# Redesigning a nanobody surface against formate dehydrogenase

The target is formate dehydrogenase from Gammaproteobacteria (possibly a single domain of it).

Target sequence: MSENELSHLIKMANQIASNIGIGSTEEDCVKKVVTHITAFWALPMRQKICANMEEFAEDLNPIATKALLEIQANLKAA

Starting nanobody, numbered sequentially along the chain: QVQLQESGGGLVQAGGSLRLSCAASGSTFTILSMGWYRQAPGKEREQVAGIYSGGGIMYADSVKGRFTISRDNDTVYLQMNSLKPEDTAVYYCAALVELLDRGGLIAAYWGQGTQVTVSS

Co-folded model of the target and the binder:
Amino acid sequence: MSENELSHLIKMANQIASNIGIGSTEEDCVKKVVTHITAFWALPMRQKICANMEEFAEDLNPIATKALLEIQANLKAA
Amino acid sequence: QVQLQESGGGLVQAGGSLRLSCAASGSTFTILSMGWYRQAPGKEREQVAGIYSGGGIMYADSVKGRFTISRDNDTVYLQMNSLKPEDTAVYYCAALVELLDRGGLIAAYWGQGTQVTVSS
């Protein structure tokens, strides 16, 4: 259950990162990904993907990685 | 300010079809993403399908091959075929936009939801 759910979250994060900011700078794409996931993913989903980042780091593209690191930092600061 | 108006929900027998629509209106904006989410009683809200400004499309595994998302200007559609009782939920339209009259502010909006009920 959690392994399939995590795999789906990774796939979703990569798809968002690859498609939300075509034509934007990397910085702007990261901002758009952060805003999308923060707005539309439930807190447990955000917590789950951020808690498991080290285990699947190789499966995330660079923009998704940067966005999730920011989301992770925001969750810890709360 | 942006408003999302869903339509097309209702009651349908298993194996049937429904088409959901969601129209975005309001301020001058560029759509960054639009999508459909659903929430069944006692379950967490989940993404059903998404369409992004770059043309990418995403489906949940549980609906792949049965549902089709499409976009025409500021309206997004979800064609739902081969419906199952497990598809029963409130379906929400969601959009991430860039507000052109607000310096490119990125804002998220949700519709009020439309009930889809699939009877056996």

All the binding effects described here are computed predictions, as are the structures; none has been measured.

## 1. S33->T/S53->R

This mutant pairs S33->T in CDR1 with S53->R in CDR2, and computed binding is essentially unchanged, so the parent sequence stays. In the parent sequence, S33 hydrogen-bonds to target H36, and the S53 side chain hydrogen-bonds to the backbone of target I20. T33 keeps the H36 bond and also touches I20. R53 loses its bond and ends up near target K32, while G56 drops its backbone bond to target N19. A plausible reading is that threonine's retained hydroxyl helps preserve binding, whereas an arginine beside a lysine brings like charges together.

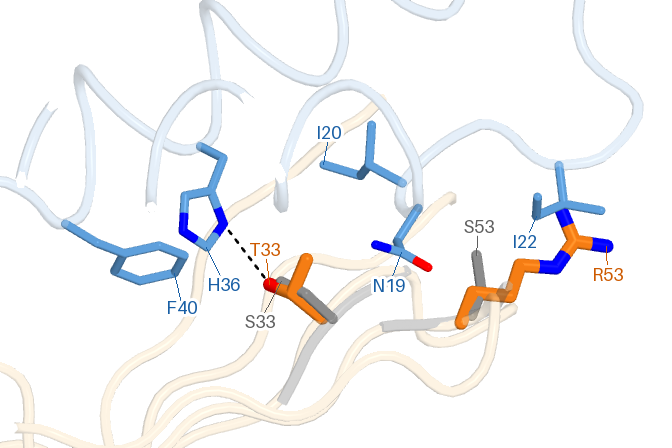
Close-up of S33->T/S53->R with target residues N19, I20, I22, H36 and F40; the old side chains are gray, the new ones orange and the target's residues blue. These views use one predicted model apiece and draw its polar contacts as dashes; only those that persist from model to model count as bonds in the text.

## 2. L32->F

A single CDR1 mutation, L32->F, is predicted to diminish binding severely, and the parent sequence is kept. L32 rests against target K32. With phenylalanine there, the model no longer places the nanobody with confidence, so no new contacts can be read. The larger, rigid aromatic ring may simply not fit where leucine does.

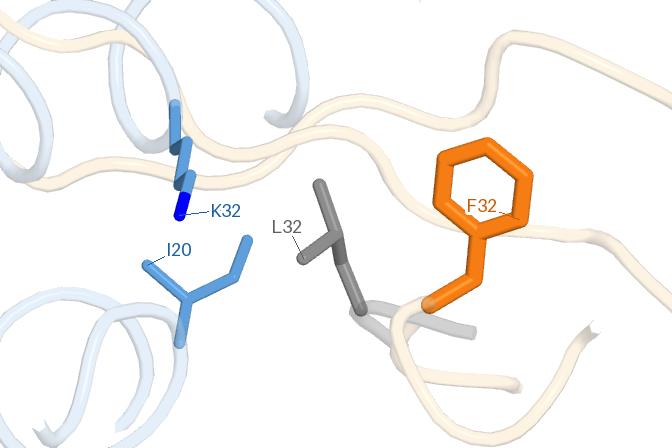
L32->F laid onto the earlier design's pose, with target residues I20 and K32.

## 3. L96->F/E98->S

Both mutations, L96->F and E98->S, fall in CDR3. The result is a large predicted loss, and the parent sequence carries on. L96 sits against target H36 and F40, while E98 lies at the edge of contact with target K32. The mutant has no reliable modelled pose, and the two changes cannot be separated. One likely contributor is that serine removes a negative charge near a lysine.

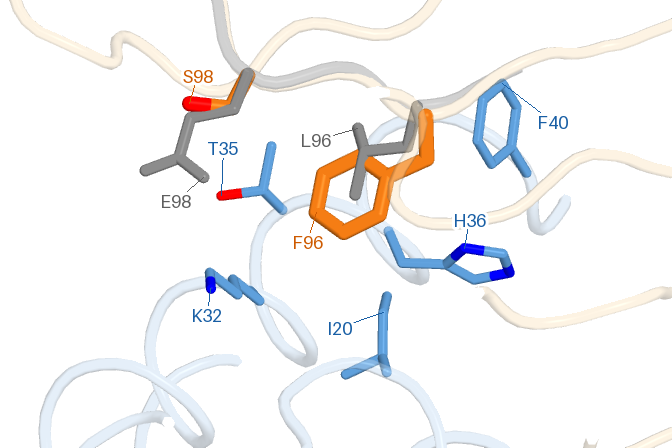
L96->F/E98->S laid onto the earlier design's pose, with target residues I20, K32, T35, H36 and F40.

## 4. T30->R/S53->L

Here T30->R in CDR1 joins S53->L in CDR2. Computed binding holds level, which leaves the parent sequence in place. T30 has no lasting contact with the target, and R30 comes near target K32, a like charge. L53 gives up the side-chain hydrogen bond to the backbone of I20 and only grazes target N19, I20 and I22. Leucine cannot make that polar bond, which probably offsets anything gained elsewhere.

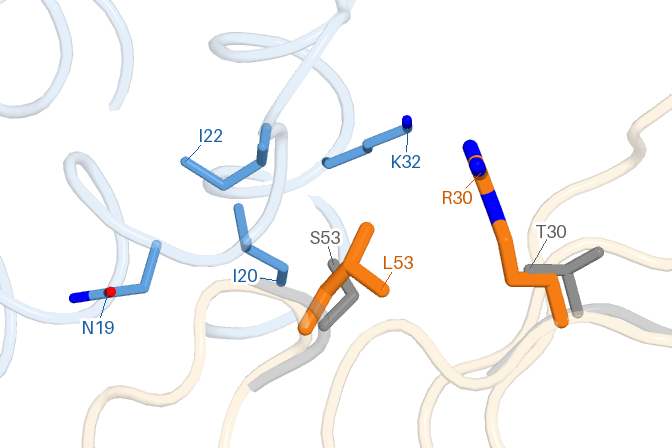
Close-up of T30->R/S53->L with target residues N19, I20, I22 and K32.

## 5. T30->R

Now T30->R is tested alone, and computed binding goes up; this mutant becomes the parent sequence. Neither T30 nor R30 makes a steady contact with the target, so the interface does not explain the gain. Set beside the previous mutant, the result suggests that S53->L cancels the benefit of R30.

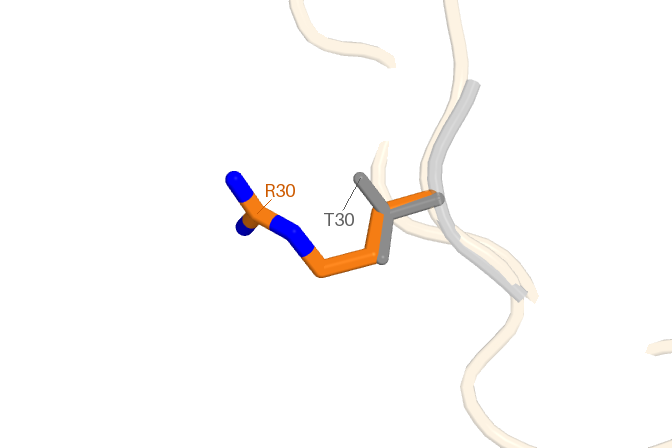
Close-up of T30->R, with no target residue near enough to be drawn.

## 6. G56->Y/I106->G

G56->Y in CDR2 comes with I106->G in CDR3, and the pair is predicted to boost binding, making it the new parent sequence. G56 offers only a backbone hydrogen bond to target N19. Y56 keeps that bond and lays its side chain against target Q15 and N19. I106 covers target K32 and T35, contacts that G106 nearly gives up. Nearby, Y52 gains a hydrogen bond to H36, and L96 moves from F40 towards I20 and K32. The tyrosine's broad aromatic surface likely outweighs the lost isoleucine, though the pair does not isolate either effect.

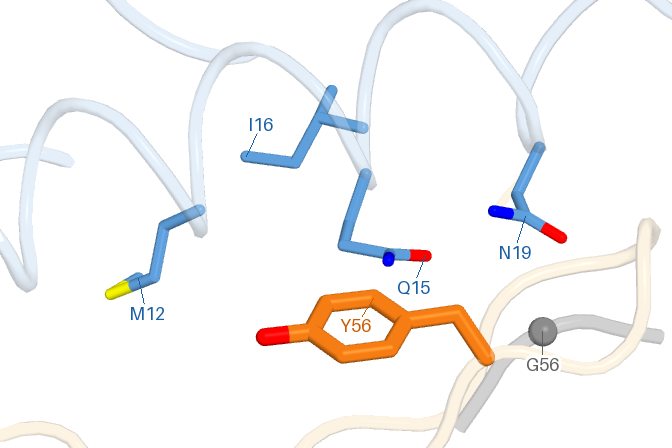
Close-up of G56->Y with target residues M12, Q15, I16 and N19.

## 7. Y52->R/Y56->L

Two CDR2 tyrosines change in this mutant, Y52->R and Y56->L, with a large predicted loss; the parent sequence remains. Y52 lies against target I16, N19 and H36 and hydrogen-bonds to H36, while Y56 covers Q15 and N19. The mutant cannot be placed confidently. Removing two aromatic side chains from neighboring parts of the surface is a reasonable explanation, but their shares are unknown.

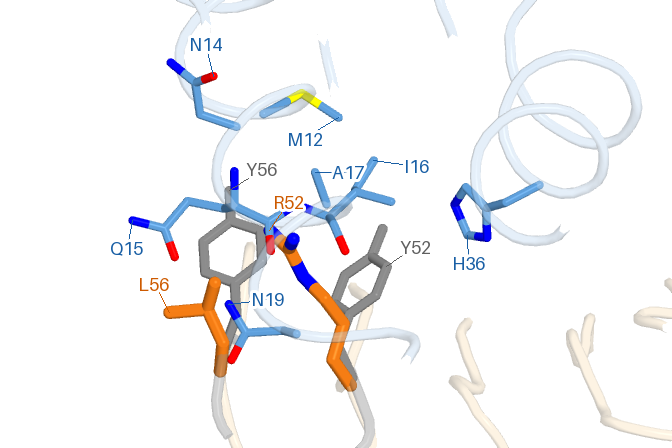
Y52->R/Y56->L laid onto the earlier design's pose, with target residues M12, N14, Q15, I16, A17, N19 and H36.

## 8. S53->V

With S53->V alone in CDR2, computed binding falls steeply, so the parent sequence is unchanged. S53 now bonds to target N19 twice over: backbone to backbone, and from its side chain to N19's backbone. The mutant has no trustworthy pose. Valine's side chain cannot hydrogen-bond, which may contribute, yet S53->L shares that defect and cost far less in an earlier parent sequence, so this is only part of the answer.

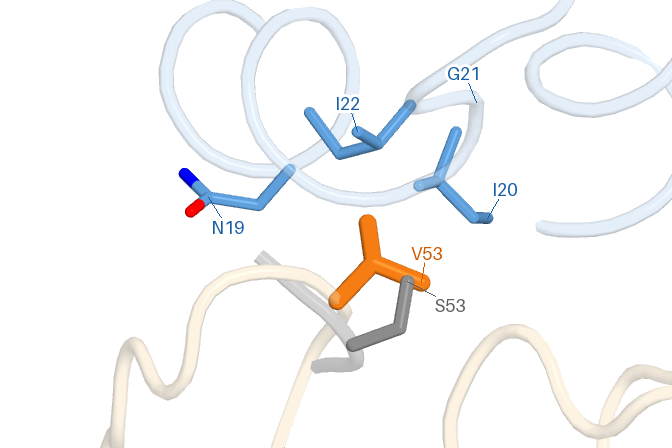
S53->V laid onto the earlier design's pose, with target residues N19, I20, G21 and I22.

## 9. E98->Q/A108->G

The CDR3 mutations E98->Q and A108->G together bring a large predicted loss, and the parent sequence stands. E98 forms a salt bridge with target K32, and A108 sits against target F40. No dependable pose emerges for the mutant. Glutamine is neutral and cannot keep the salt bridge, a probable part of the cost, although the glycine may matter too.

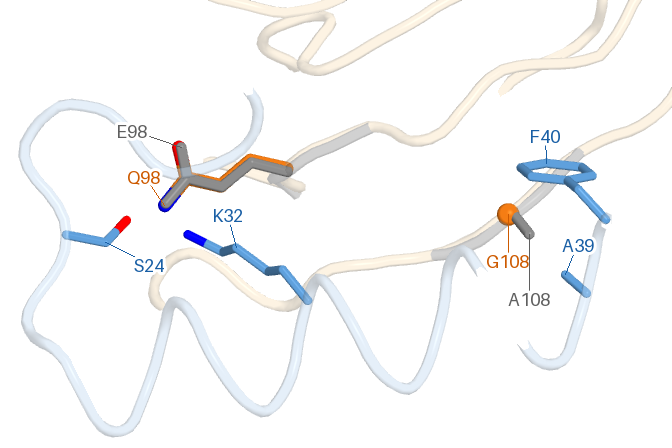
E98->Q/A108->G laid onto the earlier design's pose, with target residues S24, K32, A39 and F40.

## 10. G54->N/E98->Y

G54->N in CDR2 accompanies E98->Y in CDR3. This mutant is predicted to diminish binding by a wide margin and is not carried forward. G54 shares a backbone-to-backbone hydrogen bond with target N19, and E98 again bridges to K32. The pose is too uncertain to show what replaces them. Tyrosine, like glutamine, lacks the negative charge that answers K32, but the asparagine's effect is not isolated.

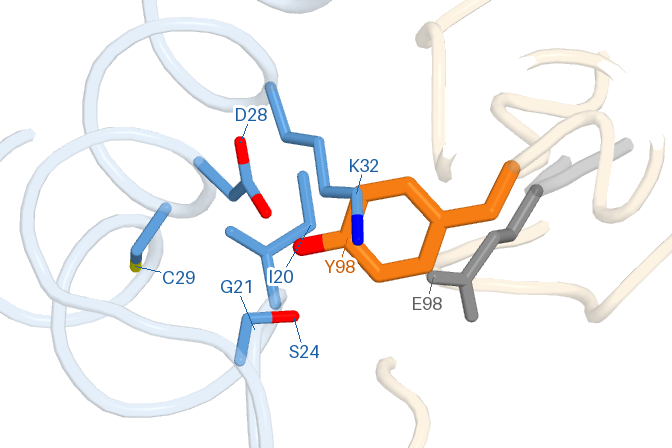
E98->Y laid onto the earlier design's pose, with target residues I20, G21, S24, D28, C29 and K32.

## 11. M58->Q

M58->Q, alone in CDR2, produces another large predicted loss, leaving the parent sequence as it was. M58 rests against target M12, a meeting of two greasy side chains. The modelled position of the mutant is unreliable, and the contacts do not account for so steep a drop from this one change.

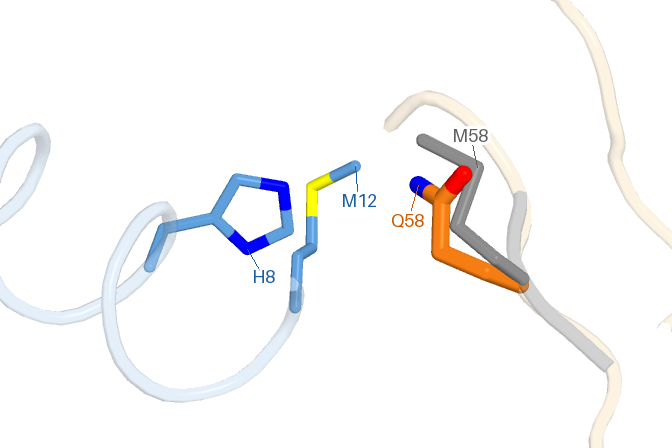
M58->Q laid onto the earlier design's pose, with target residues H8 and M12.

## 12. L32->D/M58->N

This mutant combines L32->D in CDR1 with M58->N in CDR2. Computed binding goes up, and it becomes the parent sequence. L32 only leans on target K32; D32 stays against it and adds a salt bridge. N58 almost loses touch with M12. S33 now reaches I20, and S53 regains a side-chain bond to I20's backbone. Pairing a negative side chain with the lysine is the likeliest source of the gain, though N58 could also contribute.

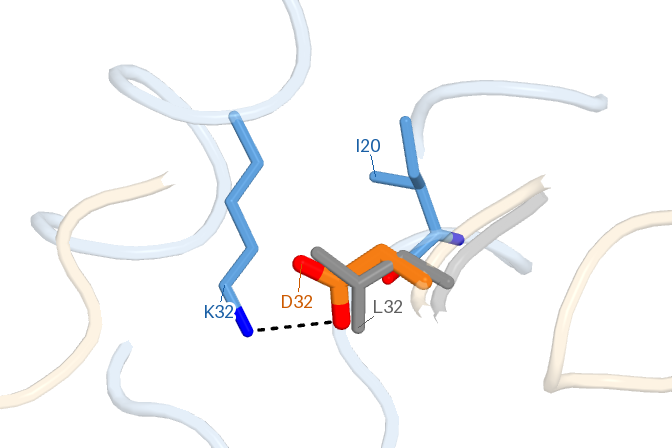
Close-up of L32->D with target residues I20 and K32.

## 13. L96->Y/G106->N

In CDR3, L96->Y and G106->N together give a large predicted loss, so the parent sequence holds. Locally the contacts look richer: Y96 touches I20, K32, T35, H36 and F40 and hydrogen-bonds to T35 and to K32's backbone, while N106 bonds to K32. Elsewhere, S33 loses both I20 and H36, and S53 loses its backbone bond to N19. The bulkier side chains may shift the nanobody away from those CDR1 and CDR2 contacts.

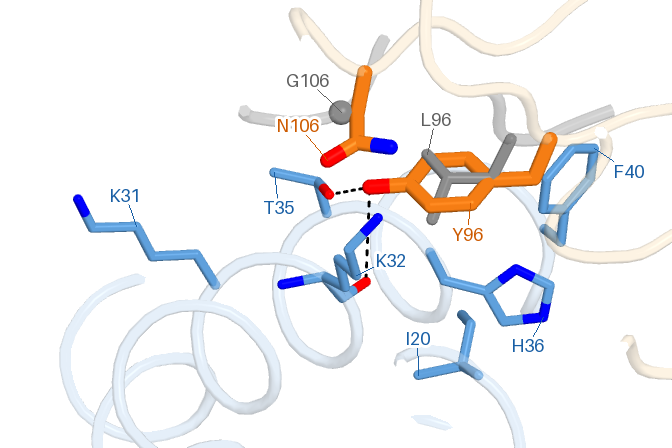
Close-up of L96->Y/G106->N with target residues I20, K31, K32, T35, H36 and F40.

## 14. S33->L/N58->Q

S33->L in CDR1 and N58->Q in CDR2 make a mutant with sharply lower computed binding; the parent sequence is retained. L33 still touches I20 and H36 but loses the hydrogen bond to H36, since its side chain is purely hydrophobic. Q58 gains a bond to target Q15. Meanwhile Y52 leaves H36 for I20, and S53 loses its backbone bond to N19. The lost polar contacts around H36 probably matter more than the new one.

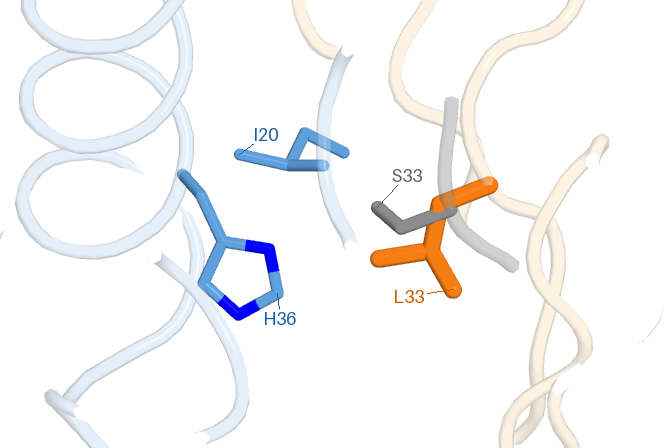
Close-up of S33->L with target residues I20 and H36.

## 15. Y56->G/N58->Q

Both mutations here are in CDR2, Y56->G and N58->Q, and the predicted loss is again large, so the parent sequence does not change. Y56 covers Q15 and N19, whereas G56 scarcely meets N19. Q58 touches M12 and Q15 and hydrogen-bonds to Q15. Y52 loses its bond to H36, and S53 its backbone bond to N19. Glycine has no side chain to replace the tyrosine's surface, which Q58 apparently does not make up for.

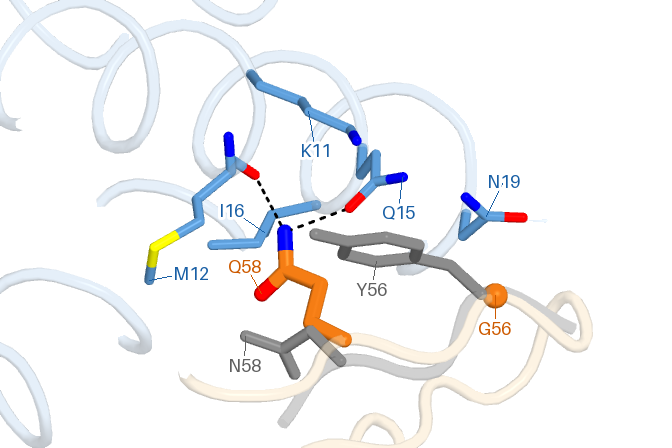
Close-up of Y56->G/N58->Q with target residues K11, M12, Q15, I16 and N19.

## 16. G106->L/A108->V

The last mutant carries G106->L and A108->V in CDR3. It shows a predicted gain and becomes the parent sequence. G106 hardly meets T35, while L106 lies along target K31 and K32. V108 keeps A108's contact with F40 and adds A39. E98 rests against K32 again, and L96 trades I20 for H36. Larger hydrophobic side chains plausibly bury more surface here, though the two contributions are not separated.

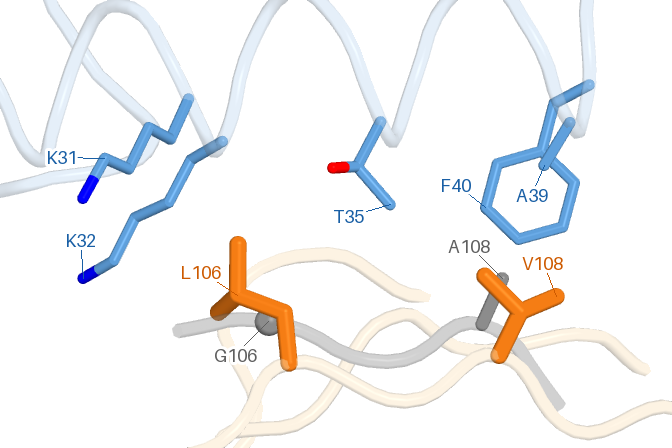
Close-up of G106->L/A108->V with target residues K31, K32, T35, A39 and F40.

## The final design

The last mutant is the best of the run, with binding predicted to be far stronger than that of the starting nanobody. It carries T30->R, L32->D, G56->Y, M58->N, I106->L and A108->V.

Final nanobody: QVQLQESGGGLVQAGGSLRLSCAASGSTFRIDSMGWYRQAPGKEREQVAGIYSGGYINYADSVKGRFTISRDNDTVYLQMNSLKPEDTAVYYCAALVELLDRGGLLAVYWGQGTQVTVSS

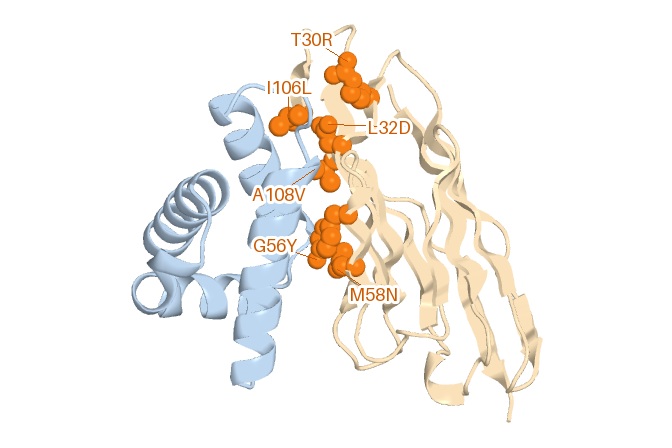
The whole final complex, with the target pale blue, the binder pale orange and the side chains that differ from the start shown as orange spheres.

## What this target wants from a binder

The predictions favor negative charge facing target K32. D32 and E98 both form salt bridges there, and every replacement of E98 accompanies a large loss, though never alone. Phenylalanine at 32 is best avoided.

Along target Q15, I16, N19 and H36, they favor tyrosines at 52 and 56. A small hydroxyl side chain suits 33, where threonine is tolerated and leucine appears in a poor pair. Serine is the safest choice at 53: valine fails alone, while arginine and leucine bring no gain in their pairs. G54 is worth keeping for its backbone bond to N19, although its one replacement was tested alongside another change.

In CDR3, leucine at 96 looks preferable to phenylalanine or tyrosine, with the caveat that both came with second mutations. Leucine at 106 and valine at 108 suit the surface formed by K31, K32, A39 and F40, but are supported only as a pair.

Two positions call for caution. Glutamine at 58 does badly alone and in both pairs, while asparagine is accepted beside D32, and the contacts do not explain the difference. Arginine at 30 helps by itself without a visible contact, so it is an observation to keep rather than a rule to generalize.